# Mutating a minibinder against L-malyl-CoA/beta-methylmalyl-CoA lyase

The target is L-malyl-CoA/beta-methylmalyl-CoA lyase from unclassified Alphaproteobacteria.

Target sequence: MSFFNVKQTKTRLNRSELAVPGSSPDFFEKAAKSNTDVIFLDLEDSVAPDDKEKARTNIIKALNEINFGNKVISVRINGLDTHYMYRDVVDILEQGGERLDLIMIPKVGTDKDVYAVDMLVTQIEDKIKKKKK

Starting binder: RVLLAADSENAGMAVHIHRFDVDVDRVEVTADAPAGVPATAFAIRRGGIVIVLVFFDRDADADVRVTVRFSNDDDEAEVDLVVSDDDRHHHHHH

The predicted pose of the binder on its target:
Amino acid sequence: MSFFNVKQTKTRLNRSELAVPGSSPDFFEKAAKSNTDVIFLDLEDSVAPDDKEKARTNIIKALNEINFGNKVISVRINGLDTHYMYRDVVDILEQGGERLDLIMIPKVGTDKDVYAVDMLVTQIEDKIKKKKK
Amino acid sequence: RVLLAADSENAGMAVHIHRFDVDVDRVEVTADAPAGVPATAFAIRRGGIVIVLVFFDRDADADVRVTVRFSNDDDEAEVDLVVSDDDRHHHHHH
């Protein structure tokens, strides 16, 4: 018998999760104050190539400076076929990874694509964990 | 650990989000879909809340069943969620 009410509250955000281009940082505070439970910050198709590095910096700043409360924060990185991918992962995890909940990997073709990102994330998080000890 | 989700290059992936106001020690989630139907689920426990995200292929013509298991030292509870074909292919004819 459950001693906690697991059906007390259900928020269904029908495709109403809030997605914000990383190149549009003016919307990050509005997203943080919104009624949504999940925010997706985008570096990929909603962000022009010339803006992708700035968008990465904007997202890192937001992860460190904006109070997102109990919301789930996801970042969609650039694809493995771009030169942006490795820097997206390294910089965001090293500089904002404590707040970040989820990375979305775009345009996955095989499980090897996920494996490549997983190995990189594992190495970065292991390094961060050792520094804090 | 940061979670990894995959967005397929051929499918429009969508997400259903479920919130539970529960304060538990552990949460586990399992997604069950027919063979060849990609579906992934995550549960995040934070501040007396559990957020469950179900990623699914918007175009697939099948139900995705998600089991969420909550536990502490002495008790556990289980909730079944279904992301139905109607939820994924909602077309309004007016």

All structures and outcomes here are computed rather than measured, and real binding may differ.

## D7Q + I51V + L53R + A77S

Binder Asp7 forms a salt bridge with target Arg76. Binder Ile51 rests against target Asp37 and Val72, and binder Leu53 against target Val38, while binder Ala77 has no lasting contact.

The variant is predicted to bind far worse than the starting design, which remains the current lead. No reliable binding arrangement emerges. Placing a charged arginine beside the target's nonpolar Val38 may be costly, but the four effects cannot be separated.

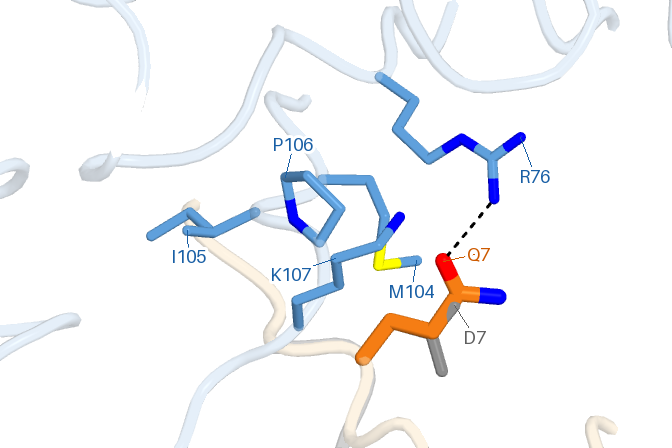
D7Q near target Arg76 and Met104, with the old side chain gray, the new one orange and target residues blue. These views use one predicted model apiece and draw its polar contacts as dashes; the text counts only contacts that most of the models share.

## R58K

Binder Arg58 lies in a loop with no stable target contact. Predicted binding is about the same, and the mutation is dropped. Lysine keeps the charge and likewise finds no partner.

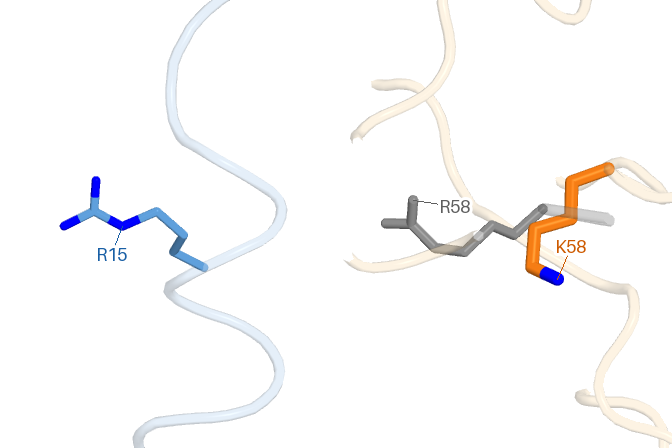
R58K with target Arg15.

## S8R

Binder Ser8, in the first strand, only grazes target Lys107 and Val108.

This variant is predicted to bind better and becomes the current lead. The arginine lies against target Val108 and forms a salt bridge with target Asp111. Its length and charge probably let it use an acidic partner that serine cannot reach.

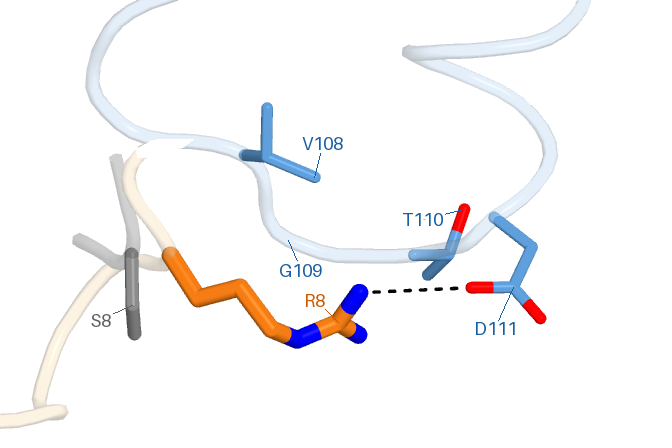
S8R with target Val108 and Asp111.

## L4W + A5L + D75V + L81Q

In the binder's first strand, Leu4 nestles against target Ile103, Val117 and Asp118, and Ala5 makes backbone hydrogen bonds to target Ile103 and Ile105. Binder Asp75 and Leu81 contribute little contact.

The model predicts far worse binding. The binder shifts, Trp4 and Leu5 hardly meet the target, and backbone bonds along their strand disappear. The bulkier side chains may pry the strands apart, outweighing new contacts from binder Val75 and Gln81 to target Phe4 and Gln8, respectively.

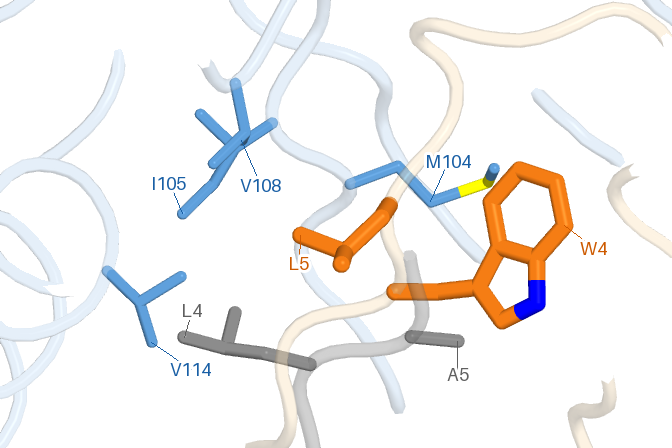
L4W + A5L near target Met104 and Ile105, with the old binder superimposed on the new pose.

## A14T

Binder Ala14, in the second strand, brushes target Arg12 and Leu13. With threonine, the design is predicted to bind worse. Even that light touch is lost, though so small a change does not clearly explain the result.

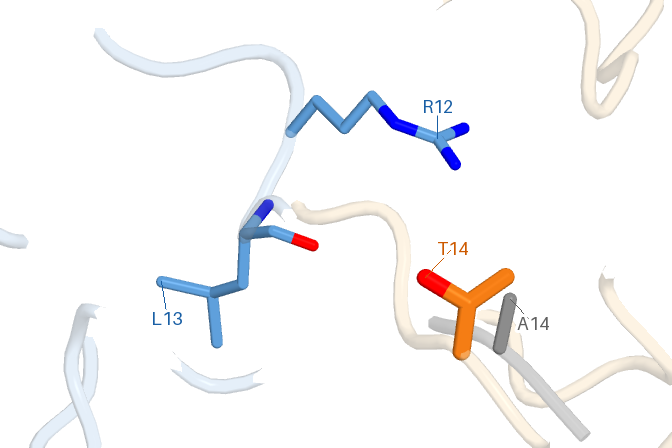
A14T with target Arg12 and Leu13.

## L3K + D7Q + E9L + N72R

Binder Leu3 pairs through its backbone with target Asp101 and Ile103. In the current lead, binder Asp7 forms a salt bridge with target Arg15, binder Glu9 lies against target Lys107, and binder Asn72 has no steady partner.

The combination is predicted to bind better, and all four mutations join S8R in the current lead. Binder Lys3 preserves the pairing, and binder Gln7 hydrogen-bonds to target Arg76. Binder Leu9 covers target Val108 as well as Lys107, while binder Arg72 reaches target Phe4. Added nonpolar contact may help, although no single mutation can be credited. D7Q also appeared in the first variant, so a group's outcome is a poor verdict on each member.

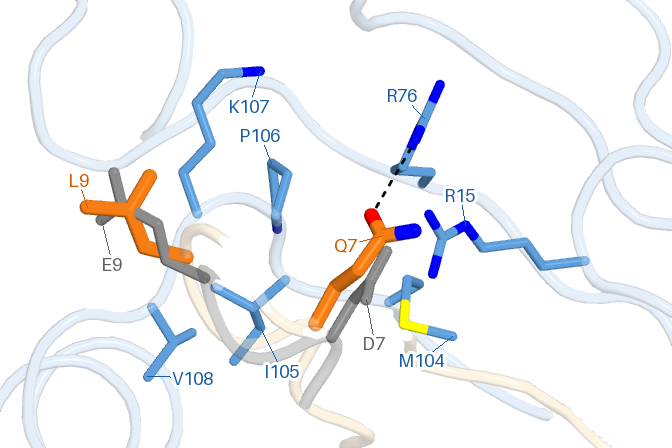
D7Q + E9L with target Arg15, Arg76, Lys107 and Val108.

## Q7E + R8S + I17T + R72N

Binder Gln7 and Arg8 engage target Arg76 and Asp111, respectively. Binder Ile17 sits against target Thr11 and Val38, and binder Arg72 against target Phe4.

Far worse binding is predicted. Binder Glu7 gains a salt bridge to target Arg76 but lies near the like charge of target Glu44. Binder Thr17 and Asn72 switch to target Asp37 and Phe3, respectively. Ser8 loses the bridge to target Asp111, which probably contributes, given the predicted benefit of S8R alone.

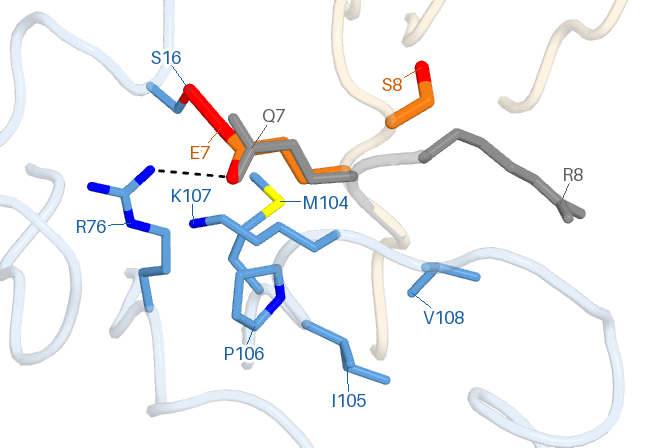
Q7E + R8S with target Arg76, Lys107 and Val108.

## A35P

Binder Ala35 occupies a loop away from the target. The prediction is essentially unchanged, and the current lead stays. Proline makes no lasting contact either, and this loop seems to tolerate its rigidity.

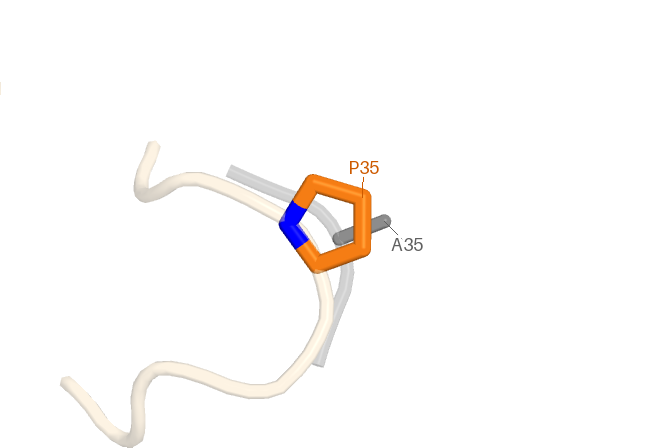
A35P, with no target residue close enough to draw.

## F55W

Binder Phe55, in the fifth strand, rests on target Leu102 and Met104.

The variant is predicted to bind far worse. Tryptophan keeps contact with target Met104 but trades Leu102 for Phe40. The larger ring may fit this hydrophobic patch poorly, though the contacts alone do not account for so large a drop.

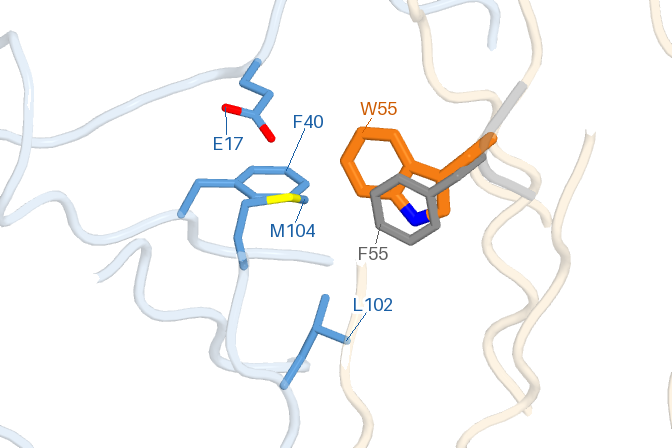
F55W with target Phe40, Leu102 and Met104.

## R1K + K3E + I17Y + D86Q

Binder Arg1 forms salt bridges with Asp118 and Glu125 on a target helix. Binder Lys3 lies against target Leu102, binder Ile17 against target Thr11 and Val38, and binder Asp86 is free.

This set is predicted to bind worse. Binder Glu3 keeps its contacts, Gln86 adds little, and Tyr17 gains hydrogen bonds to target Asp37. Binder Lys1, however, loses both salt bridges. A plausible cost is the loss of arginine's broad guanidinium group, which can engage several partners at once.

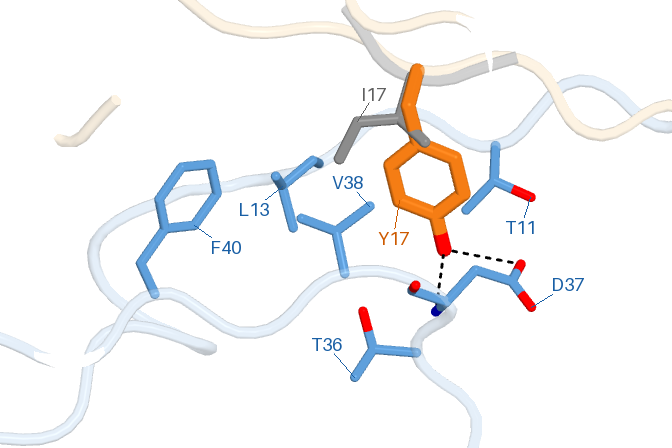
I17Y with target Thr11, Leu13, Asp37 and Val38.

## R19Y

Binder Arg19, in the second strand, pairs with the backbone of target Thr9 and forms a salt bridge with target Asp37.

Predicted binding is far worse. Tyrosine retains the backbone pairing and hydrogen-bonds to target Asp37, but carries no charge. Since this mutation stands alone, it suggests that a neutral hydrogen bond cannot replace the ion pair.

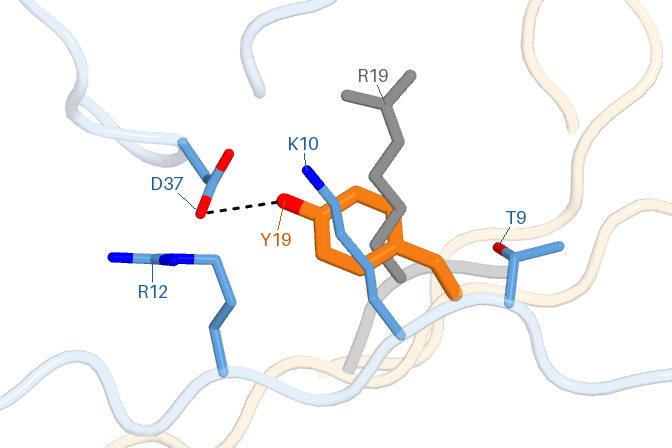
R19Y with target Thr9, Lys10 and Asp37.

## D21E

Binder Asp21 makes a backbone hydrogen bond to target Lys7. The variant is predicted to bind about equally well and is not kept. Glutamate loses that bond and just skims target Val6, suggesting that little depends on this particular contact.

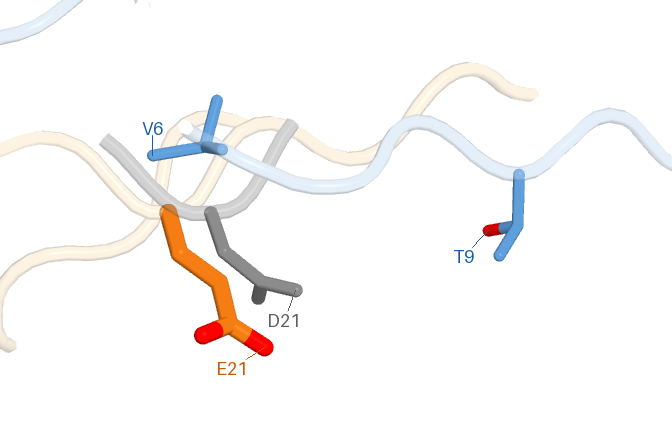
D21E with target Val6 and Thr9.

## R1Y + R46T + G47Q + F55V

Binder Arg1 bridges target Asp118 and Glu125, and binder Arg46 forms a salt bridge with target Asp101. Binder Gly47 grazes target Asn70, while binder Phe55 covers target Leu102 and Met104.

Together the mutations are predicted to bind far worse. Binder Tyr1 hydrogen-bonds to target Lys129, but the salt bridges from positions 1 and 46 vanish. Binder Gln47 adds nothing, and Val55 no longer reaches the target. These losses probably compound.

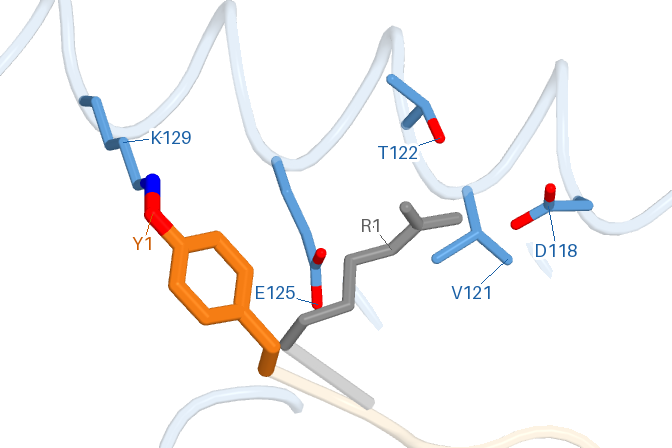
R1Y with target Asp118, Glu125 and Lys129.

## R19W + R46K + S71T + A77K

Binder Arg19 and Arg46 pair with target Asp37 and Asp101, respectively. Binder Ser71 has no steady contact, and binder Ala77 touches target Phe4.

The variant is predicted to bind far worse. Binder Lys46 preserves its salt bridge, Thr71 grazes target Phe4, and binder Lys77 hydrogen-bonds to that residue's backbone. Binder Trp19 loses target Asp37 altogether, making it the likeliest cause in light of R19Y.

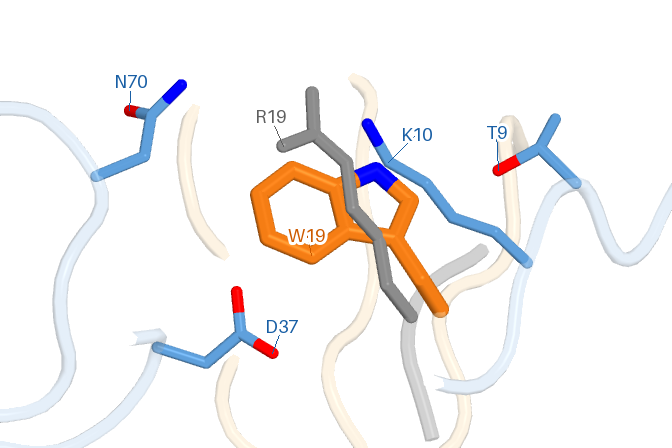
R19W with target Thr9, Lys10 and Asp37.

## H18L + F55A + R72L + D86I

Binder His18 hydrogen-bonds to target Gln8. Binder Phe55 lies on target Leu102 and Met104, binder Arg72 meets target Phe4, and binder Asp86 has no partner.

The prediction is for far worse binding. The binder moves, and its Leu18 meets target Leu13 without the hydrogen bond. Binder Leu72 keeps its contact, but Ala55 and Ile86 have none. Uncovering the hydrophobic patch may contribute, as with F55V.

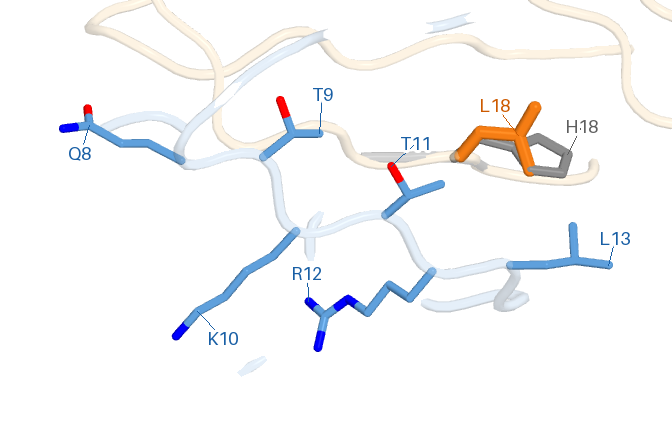
H18L with target Gln8, Lys10 and Leu13.

## R8H + R46V + I49V + E76D

Binder Arg8 and Arg46 form salt bridges with target Asp111 and Asp101, respectively. Binder Ile49 touches target Asn70, and binder Glu76 brushes target Phe4.

This variant is predicted to bind far worse. Both salt bridges disappear, and the shorter binder residues Val49 and Asp76 lose contact. Histidine is shorter than arginine and mostly neutral, so it probably cannot serve target Asp111.

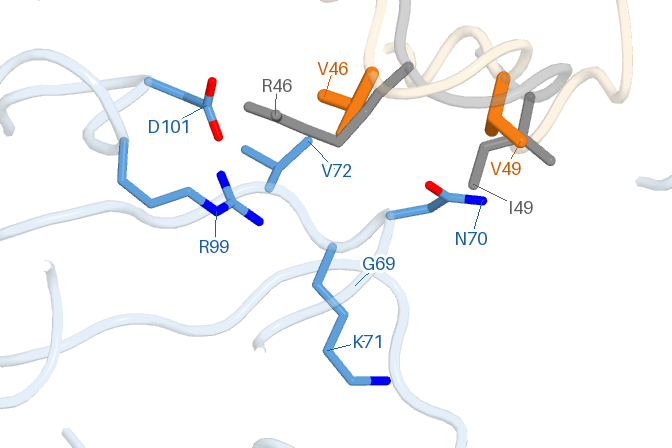
R46V + I49V with target Asn70, Arg99 and Asp101.

## The final design

The best design overall carries L3K + D7Q + S8R + E9L + N72R and is predicted to bind far better than the starting binder, with a confidently modelled interface.

Final sequence: RVKLAAQRLNAGMAVHIHRFDVDVDRVEVTADAPAGVPATAFAIRRGGIVIVLVFFDRDADADVRVTVRFSRDDDEAEVDLVVSDDDRHHHHHH

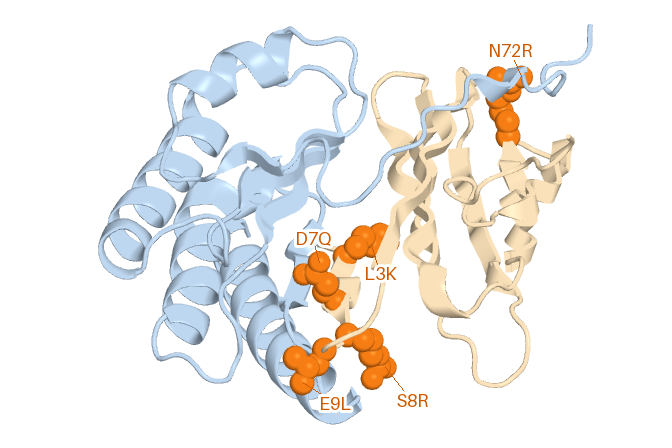
The final complex, with the target pale blue, the binder pale orange and the mutated side chains as orange spheres.

## What the predictions favor

The predictions favor a binder that pairs backbones with two target segments: binder residues 3 to 9 along target Asp101 to Val108, and binder residues 17 to 21 along target Lys7 to Thr11. Hydrophobic side chains of moderate size suit binder positions 2, 4, 17, 51 and 53, with alanine at 5 and phenylalanine at 55, over target Leu102 and Met104. Binder Gln7, Leu9 and Arg72 fit too, though they are tested only in groups.

Positive charges meet the target's acidic residues. The clearest cases are binder Arg8 with target Asp111 and binder Arg19 with target Asp37. Grouped mutations also support keeping binder Arg1 at target Asp118 and Glu125, and a basic binder residue 46 at target Asp101.

The predictions disfavor removing these charges, enlarging binder positions 4 and 5 together, placing threonine at 14, or changing the size of Phe55. The mutations tried in the binder's noncontacting loops, at 35 and 58, make little predicted difference.